The target is the ribonuclease VapC from Archaea, possibly a single domain of it.

Target sequence: MTVPDRVVFDAEPLIAHADDEPGSAAVEEYLDAVAAGGARGYLSRVNRTEVRYAIARKYDRDTADEYLGWLTALGVESVDVEETWFEASEHVLAHNPALGDAFALATADRAGATLLVGGDDDYDAVESVPIERFRDGSA

Starting binder, a 76-residue minibinder: MSDLLLSFMLKFLARRGPDLIERFAPFFVDIIDEFGDDKEAFVEFLSDFAEERGYSVSEETLESLYENALEARRRR

Folding the sequences together gives this model.
């Protein structure tokens, strides 16, 4: 598998990775490329919020905070709402995605990056951002 | 630290050791404290942990991780 030079992580791939769900190994290939300096990885503050409460609900707050700290140690860069809110609103108007998805798309737009997403998302209609899936969504 | 995150960190150290040791070292400070600053116990524990999961991390990497974690603790 060839990892793109710039990748934005949606929340679902990271949550699946933290929980060792199917597709976790595929997500690790992206994270490994970031750790090696072969790719630049990004995470919207909104998607970081989603990752935190999803992991905290399943495990606890300490586990969630450790996972997020580890992502930072690997080199995954945080992208704040202030930088992306306008483009996110344009994605909502164009495709009506969930708000977290809109911020992921906006982050990918601004970084010139590929967006890594889950299997069964509404991204099929999105043409402005390269999309890669970490697992097969529909058969 | 959860067993799952520990496994992720050790797998990444096994693949890329020198580049990640300093960056991951702060996460291992609590493990040093658990073993009362016993380097051999630290190395043995992590080596056994990795082998139980089907991979190995070199003793040299784990010793370097210990030294970097000790240094990270001093800087706190």
């Amino acid at each position: 598998m060839t990892v793109p030079d710039r990748v934005v992580f949606d929340a679902e791939p990271l949550i699946a990775h933290a929980d060792d769900e199917p597709g976790s190994a595929a997500v690790e290939e992206y994270l490994d490329a970031v750790a090696a300096g072969g790719a630049r990885g990004y995470l919207s503050r909104v998607n970081r919020t989603e990752v935190r409460y999803a992991i905290a609900r399943k495990y606890d707050r300490d586990t969630a905070d450790e996972y997020l700290g580890w992502l930072t140690a690997l080199g995954v860069e945080s992208v704040d709402v202030e930088e992306t809110w306008f483009e996110a609103s344009e994605h909502v108007l164009a495709h009506n995605p969930a708000l977290g998805d809109a911020f992921a798309l906006a982050t990918a737009d601004r970084a010139g990056a590929t967006l890594l997403v889950g299997g069964d998302d509404d991204y099929d209609a999105v043409e402005s951002v390269p999309i890669e899936r970490f697992r097969d969504g529909s058969a | 630290m959860s067993d799952l995150l520990l496994s992720f960190m050790l797998k990444f150290l096994a693949r890329r050791g020198p580049d990640l040791i300093e960056r991951f070292a702060p996460f291992f400070v609590d493990i040093i404290d658990e073993f009362g600053d016993d380097k051999e116990a630290f190395v043995e524990f992590l080596s056994d942990f990795a082998e139980e999961r089907g991979y190995s991390v070199s003793e040299e990497t784990l010793e370097s991780l210990y030294e970097n974690a000790l240094e990270a603790r001093r800087r706190r």

Structures and binding outcomes alike are computed here, not measured, and any of them could be wrong.

### p.Phe27Leu

With p.Phe27Leu, predicted binding holds steady versus the parent sequence, which at this point is the starting binder. Phe27 sits on the binder's second helix, where it packs against Gly69, Trp70 and Ala73 of the target. Leu27 keeps only the Trp70 contact. Both side chains are greasy, and that shared character may be enough at this spot, even with less surface covered. The swap brings no gain, so Phe27 stays.

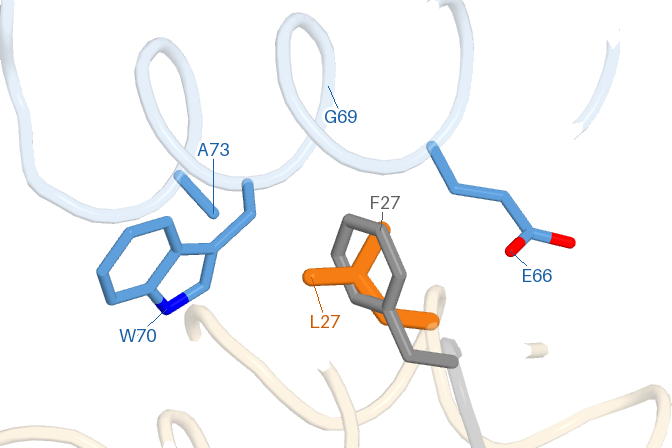
Close-up of p.Phe27Leu, with the old side chain in gray, the new one in orange and target residues Glu66, Gly69, Trp70 and Ala73 in blue. Dashes in these pictures mark polar contacts in a single prediction; the text counts only contacts that most of the models share.

### p.Leu5Pro/p.Phe8Gln

The pair p.Leu5Pro/p.Phe8Gln is likely, relative to the parent sequence, detrimental to binding the target. Both positions lie on the binder's first helix. Leu5 packs on the target's Glu66, Tyr67 and Trp70, while Phe8 covers His17, Glu28 and Trp70. After the swaps, Pro5 reaches only Thr63, and Gln8 hydrogen-bonds to His17 but no longer touches Trp70. Nearby, binder Arg15 picks up a salt bridge with target Glu28, which doesn't rescue the design. Proline generally disrupts helices and glutamine is polar, so either swap could be responsible; the pair can't say which. Neither is carried forward.

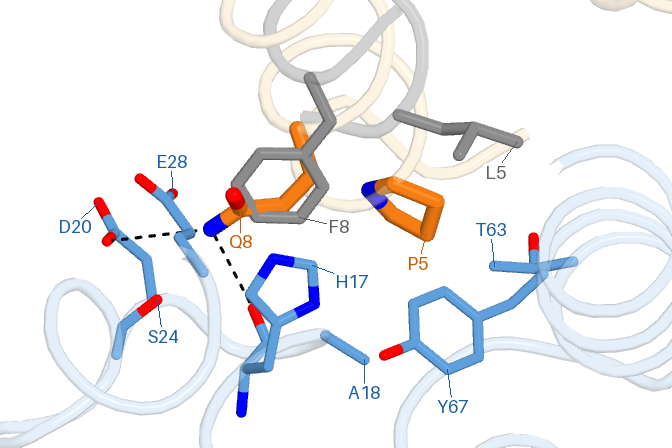
Close-up of p.Leu5Pro and p.Phe8Gln near target residues His17, Ala18, Asp20, Ser24, Glu28, Thr63 and Tyr67.

### p.Arg16Lys/p.Arg23Phe

The p.Arg16Lys/p.Arg23Phe variant is set against the parent sequence, and its binding to the target is predicted to be far inferior. Arg16, on the binder's first helix, forms a salt bridge with target Asp32 and packs on Ala36. Arg23, on the second helix, hydrogen-bonds to the target backbone at Ala35, Ala73 and Leu74. The model gives no trustworthy placement for either new side chain, so there are no new contacts to read. One plausible factor is that phenylalanine's side chain cannot form hydrogen bonds like arginine's, though the lysine swap may contribute too. Both arginines remain.

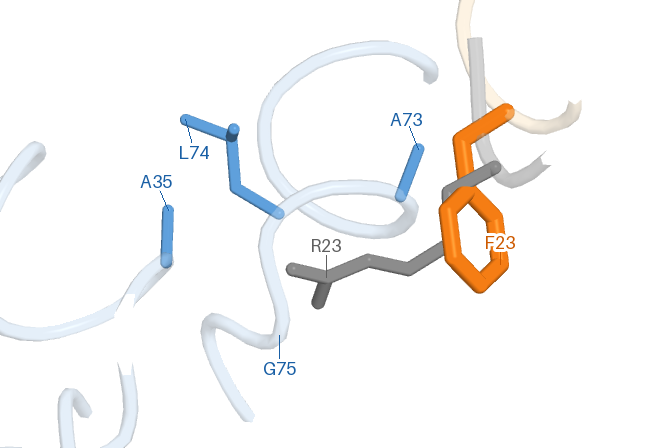
Close-up of p.Arg23Phe near target residues Ala35, Ala73, Leu74 and Gly75.

### p.Phe12Tyr/p.Phe24Ile

For p.Phe12Tyr/p.Phe24Ile, the predicted binding outlook is strongly negative. Phe12, on the binder's first helix, packs against the target's Leu31, Asp32, Ala35, Trp70 and Leu74. Phe24, on the second, packs on Trp70, Ala73 and Leu74. The two rings therefore share the target's Trp70 and Leu74. Tyrosine adds a polar hydroxyl and isoleucine gives up an aromatic ring, and either change could hurt a greasy patch like this. Neither new side chain is reliably placed, so the contacts don't settle it. Both phenylalanines stay.

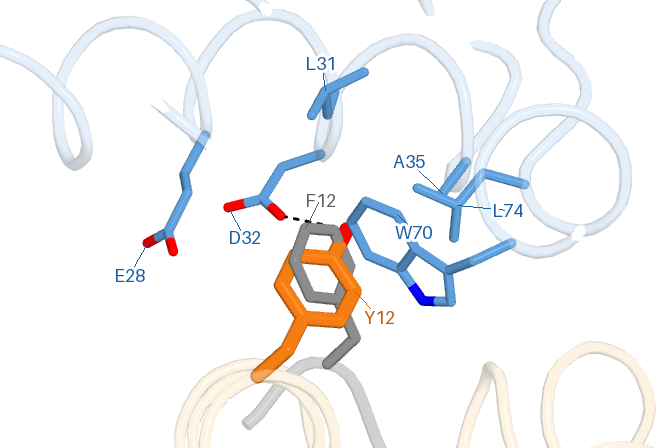
Close-up of p.Phe12Tyr near target residues Glu28, Leu31, Asp32, Ala35, Trp70 and Leu74.

### p.Arg23Lys

The p.Arg23Lys mutant should, by prediction, bind the target less avidly than the parent sequence. This time position 23 changes alone. Arg23 hydrogen-bonds to the target backbone at Ala35, Ala73 and Leu74; Lys23 keeps only the bond at Ala35. Positive charge is preserved, so charge alone is probably not what matters here. Arginine's larger, hydrogen-bond-rich end group likely serves this stretch of backbone better. Elsewhere the binder gains a bond from the Ser2 backbone to target Glu66 and a salt bridge from Arg15 to Glu28, but the prediction still falls. Arg23 is kept.

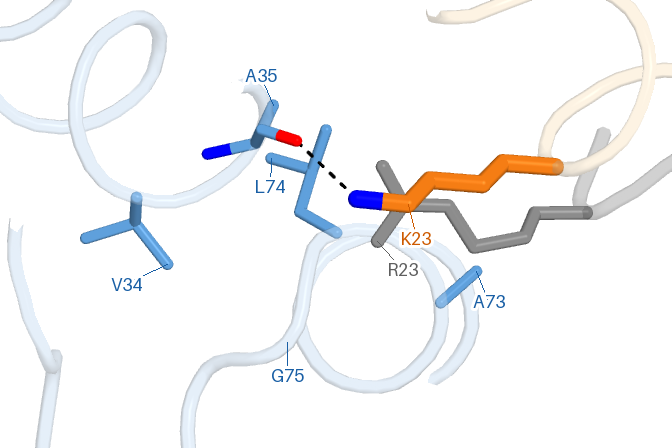
Close-up of p.Arg23Lys near target residues Val34, Ala35, Ala73, Leu74 and Gly75.

### p.Phe8Leu/p.Arg15Lys

With p.Phe8Leu/p.Arg15Lys, predicted binding improves over the parent sequence. On the binder's first helix, Phe8 packs on the target's His17, Glu28 and Trp70; Leu8 keeps His17 and Trp70 and trades Glu28 for Tyr67. Arg15 has a salt bridge with target Asp32, and Lys15 retains it while also packing on that residue. Around them, binder Ser2 gains hydrogen bonds to Glu66, and Leu4 moves from Asp19 and Asp20 onto Tyr59. Moving a greasy leucine off acidic residues and onto an aromatic one is a plausible part of the gain, but the two swaps aren't separated. Both are carried forward, and this design becomes the parent sequence.

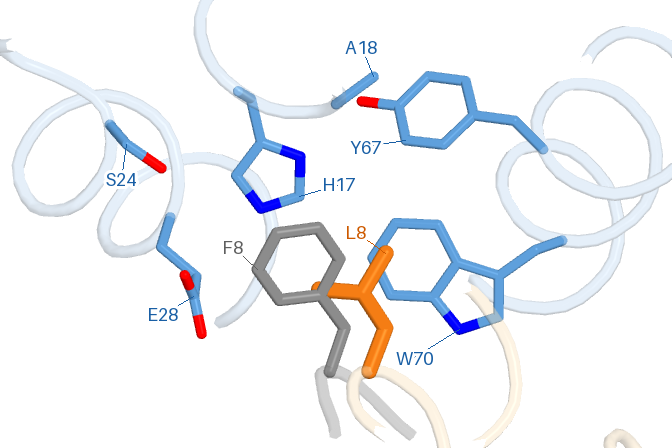
Close-up of p.Phe8Leu near target residues His17, Ala18, Ser24, Glu28, Tyr67 and Trp70.

### p.Phe12Ser

The swap p.Phe12Ser is likely, relative to the parent sequence, highly detrimental to binding the target. In the new parent, Phe12 packs on six target residues: Glu28, Leu31, Asp32, Ala35, Trp70 and Leu74. Serine is small and polar, so it probably cannot fill the space the ring occupied or offer the same greasy surface. The model doesn't place Ser12 dependably, so its contacts can't be described. Since nothing else changes, the predicted loss belongs to this position. Phe12 stays.

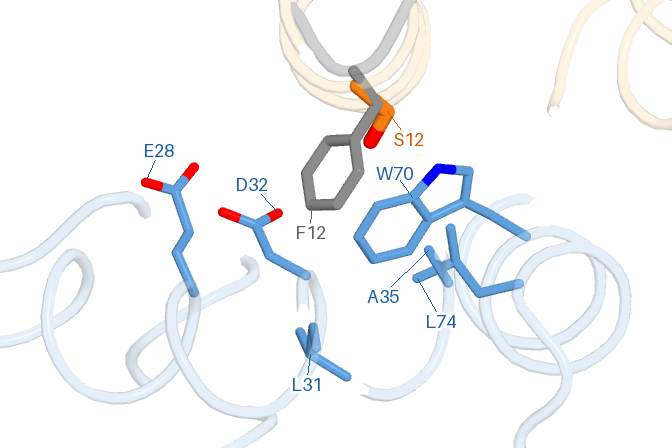
Close-up of p.Phe12Ser near target residues Glu28, Leu31, Asp32, Ala35, Trp70 and Leu74.

### p.Leu5Val/p.Leu8Gln

The p.Leu5Val/p.Leu8Gln variant is set against the parent sequence, and its binding to the target is predicted to be indistinguishable. Leu5 packs on target Glu66 and Trp70; Val5 holds Glu66 and swaps Trp70 for Tyr67. Leu8 packs on His17, Tyr67 and Trp70, while Gln8 keeps His17 and Trp70 and adds a hydrogen bond to His17. That bond may offset some of the lost greasy contact. Because the swaps come together, one could also be masking the other. Leu5 and Leu8 remain.

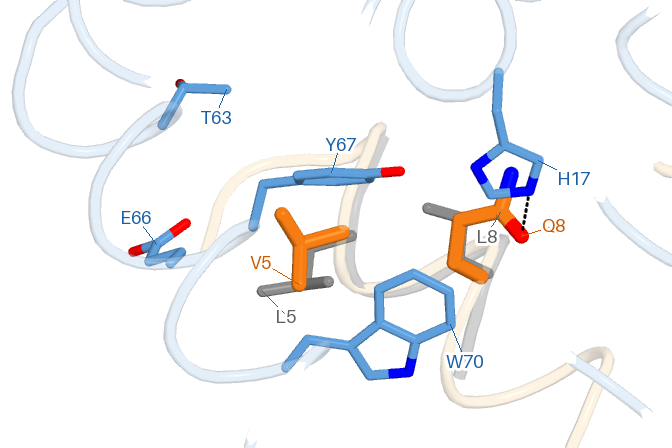
Close-up of p.Leu5Val and p.Leu8Gln near target residues His17, Thr63, Glu66, Tyr67 and Trp70.

### p.Leu8Gly/p.Phe24Leu

For p.Leu8Gly/p.Phe24Leu, the predicted binding outlook is strongly negative. Leu8 loses its packing on target His17, Tyr67 and Trp70, leaving Gly8 with a faint touch on Trp70. On the second helix, Phe24 packs on Trp70, Ala73 and Leu74, whereas Leu24 only grazes the first two. Binder Ser2 also loses its hydrogen bonds to Glu66, and Leu4 slips from Tyr59 back to Asp19 and Asp20. Both swaps shrink a greasy side chain facing Trp70, which likely thins the packing there, but their shares can't be divided. Leu8 and Phe24 are kept.

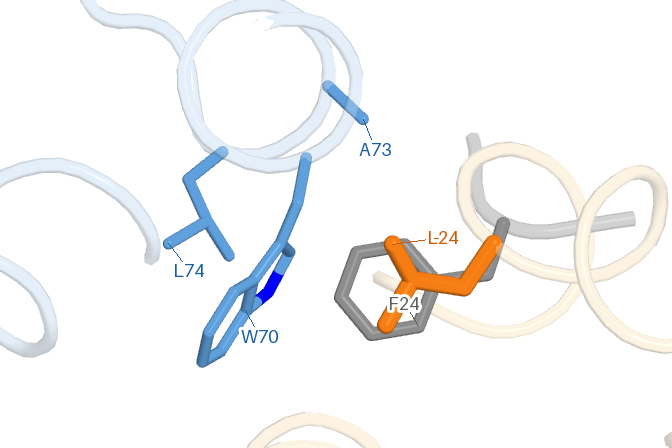
Close-up of p.Phe24Leu near target residues Trp70, Ala73 and Leu74.

### p.Leu4Asn

The p.Leu4Asn mutant should, by prediction, bind the target far less avidly than the parent sequence. Leu4, near the start of the binder's first helix, packs on the target's Tyr59. Asn4 instead hydrogen-bonds to the target backbone at Ala18. The new bond doesn't compensate: Ser2 loses its hydrogen bonds to Glu66, and Leu8 loses Tyr67. Leucine's greasy side chain probably suits the aromatic Tyr59 better than a polar asparagine does. Leu4 stays.

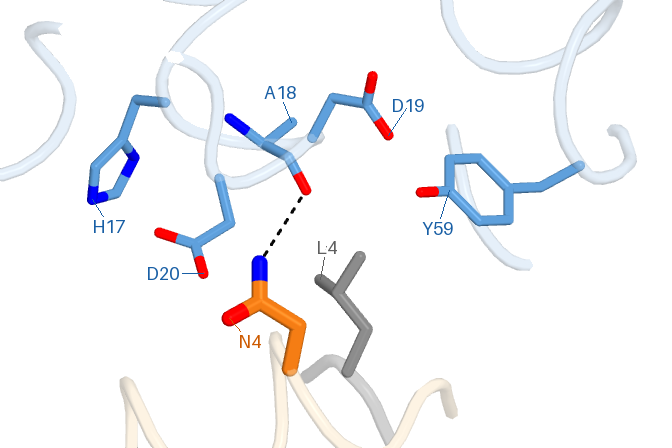
Close-up of p.Leu4Asn near target residues His17, Ala18, Asp19, Asp20 and Tyr59.

### p.Met1Ile/p.Phe12Leu

With p.Met1Ile/p.Phe12Leu, predicted binding deteriorates sharply versus the parent sequence. Met1, in the loop before the first helix, only brushes target Glu66. Phe12 has the broad contact set already described, from Glu28 across to Leu74. Neither replacement is placed with any certainty. Leucine is greasy but smaller than phenylalanine and lacks its ring, which may leave the site underfilled; Met1 has much less contact to lose, though its part isn't excluded. Both original residues remain.

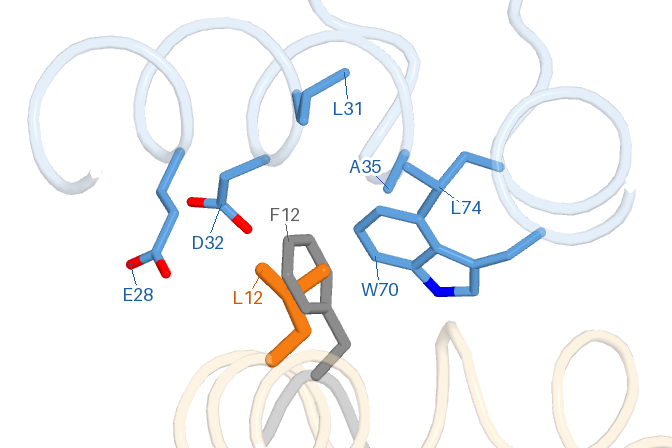
Close-up of p.Phe12Leu near target residues Glu28, Leu31, Asp32, Ala35, Trp70 and Leu74.

### p.Lys15Glu/p.Arg23Lys

The pair p.Lys15Glu/p.Arg23Lys is likely, relative to the parent sequence, highly detrimental to binding the target. Lys15 forms a salt bridge with target Asp32; Glu15 loses it and sits near Glu28, another negative charge. Arg23 hydrogen-bonds to the backbone at Ala35 and Leu74, while Lys23 merely packs on Ala35. Binder Lys11 gains a salt bridge with Asp20, yet Leu8 loses Trp70 and Phe12 loses Leu74. Repulsion between like charges is a likely contributor, alongside the lost hydrogen bonds. Lys15 and Arg23 stay.

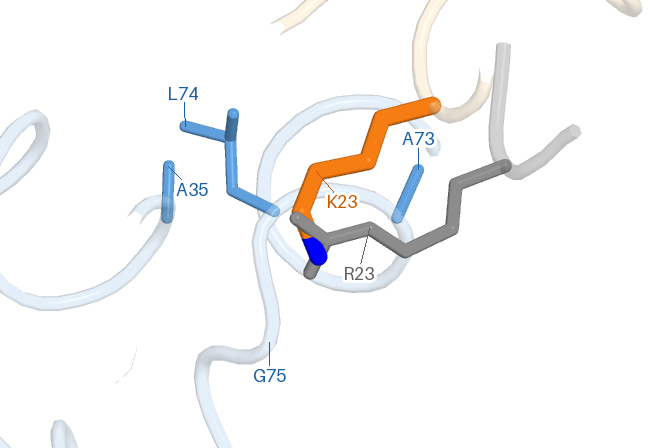
Close-up of p.Arg23Lys near target residues Ala35, Ala73, Leu74 and Gly75.

### p.Arg16Gln/p.Arg23Tyr

The p.Arg16Gln/p.Arg23Tyr variant is set against the parent sequence, and its binding to the target is predicted to be far inferior. Arg16 has a salt bridge with target Asp32 and packs on it and Ala36; uncharged glutamine cannot keep that salt bridge. Arg23 supplies the hydrogen bonds to the backbone at Ala35 and Leu74, and tyrosine has less hydrogen-bonding capacity. Neither new side chain has a dependable position, so how the loss splits is unknown. Both arginines are retained.

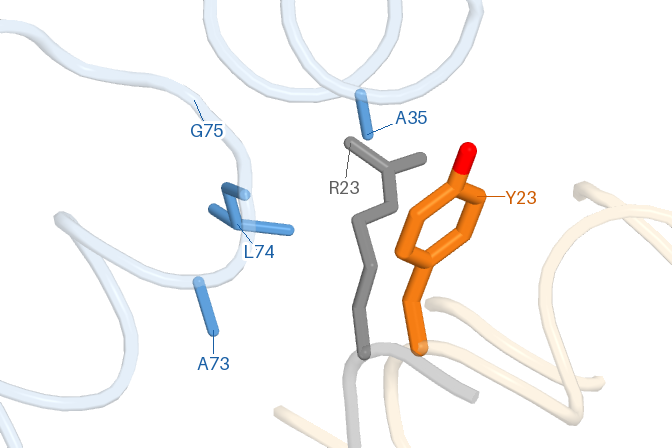
Close-up of p.Arg23Tyr near target residues Ala35, Ala73, Leu74 and Gly75.

### p.Lys15Arg/p.Arg23Glu

For p.Lys15Arg/p.Arg23Glu, the predicted binding outlook is strongly negative. Arg15 restores the starting binder's residue and keeps the positive charge opposite target Asp32. Glu23 reverses the charge where Arg23 hydrogen-bonds to the target backbone at Ala35 and Leu74. That makes Glu23 the likelier source of trouble, but the contacts can't confirm it, since neither new side chain is reliably positioned. Lys15 and Arg23 remain.

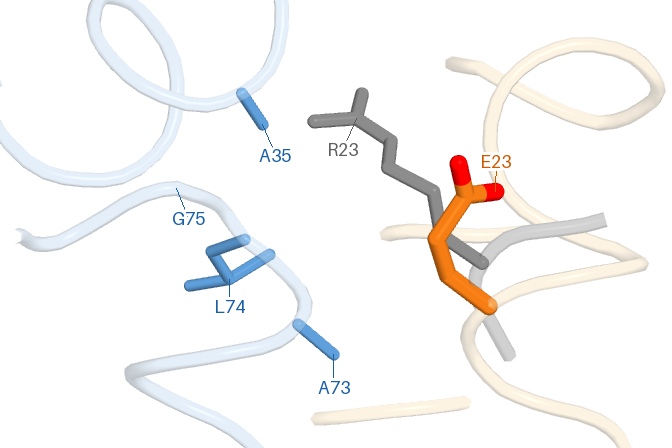
Close-up of p.Arg23Glu near target residues Ala35, Ala73, Leu74 and Gly75.

### p.Arg16His

The p.Arg16His mutant should, by prediction, bind the target more avidly than the parent sequence. Arg16 packs on target Asp32 and Ala36 and forms a salt bridge with Asp32. His16 gives up the salt bridge and Ala36, but hydrogen-bonds to Asp32 and packs on Asp32 and Ala35. Meanwhile Lys15 adds a salt bridge with Glu28. Histidine may suit the spot by pairing a polar contact with a compact ring, though the contacts alone don't fully explain the gain. His16 is carried forward in the new parent sequence.

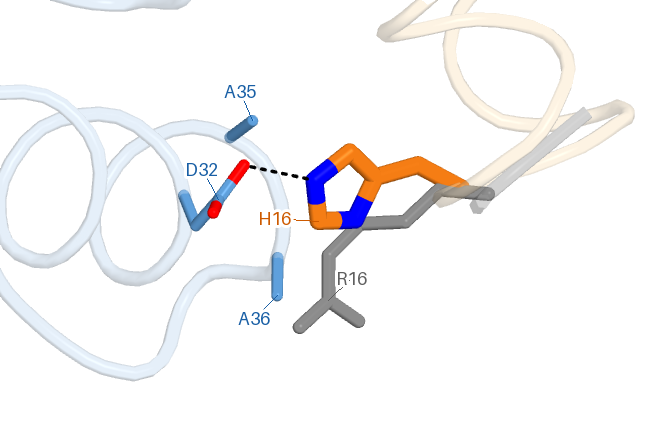
Close-up of p.Arg16His near target residues Asp32, Ala35 and Ala36.

### p.Phe12Met

With p.Phe12Met, predicted binding deteriorates sharply versus the parent sequence. Met12 still packs on the target's Leu31, Asp32, Trp70 and Leu74, but loses Glu28 and Ala35. His16 also loses Ala35, and Ser2 loses its side-chain hydrogen bond to Glu66. Methionine is greasy and fairly long, so greasiness alone seems insufficient; the flat, rigid ring probably matters. Phe12 stays.

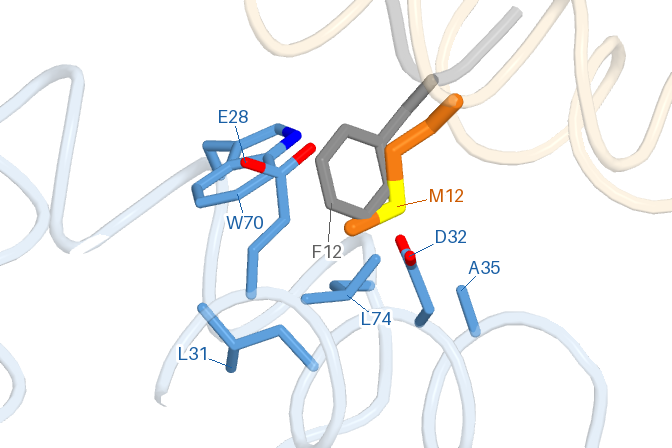
Close-up of p.Phe12Met near target residues Glu28, Leu31, Asp32, Ala35, Trp70 and Leu74.

### The overall best

The best design is the parent sequence carrying p.Phe8Leu/p.Arg15Lys/p.Arg16His, predicted to bind far better than the starting binder.

Final binder: MSDLLLSLMLKFLAKHGPDLIERFAPFFVDIIDEFGDDKEAFVEFLSDFAEERGYSVSEETLESLYENALEARRRR

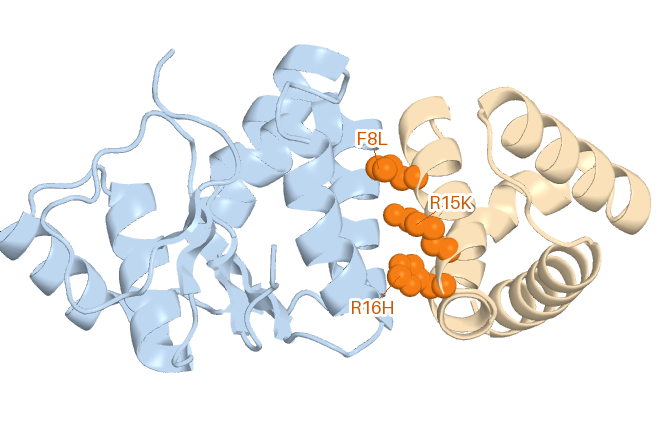
The whole final complex, with the target in pale blue, the binder in pale orange and the side chains that differ from the start as orange spheres.

### What this target wants from a binder

The predictions favor a greasy core around the target's Trp70, flanked by polar and charged contacts. Phe12 is its clearest anchor: serine and methionine each fail badly alone, and tyrosine and leucine fail within pairs. Keep phenylalanine there. Phe24 also looks worth keeping, though its replacements were only tried alongside other swaps. Position 27 appears more forgiving, since leucine does about as well as phenylalanine.

On the first helix, position 4 favors leucine against Tyr59 over polar asparagine. Position 8 accepts leucine in an improved pair and glutamine in a neutral one; glycine appears only in a poor pair. At position 5, leucine or valine looks safer than proline, again with the doubt that paired swaps bring.

Position 23 favors arginine, whose side chain bonds to the target backbone around Ala35, Ala73 and Leu74. Lysine is worse even alone, and every other replacement sits in a pair that does far worse. Near the acidic Glu28 and Asp32, a positive residue at position 15 is favored and a negative one is best avoided. Histidine at position 16 is the one single swap predicted to help, keeping a polar link to Asp32 while packing on Ala35.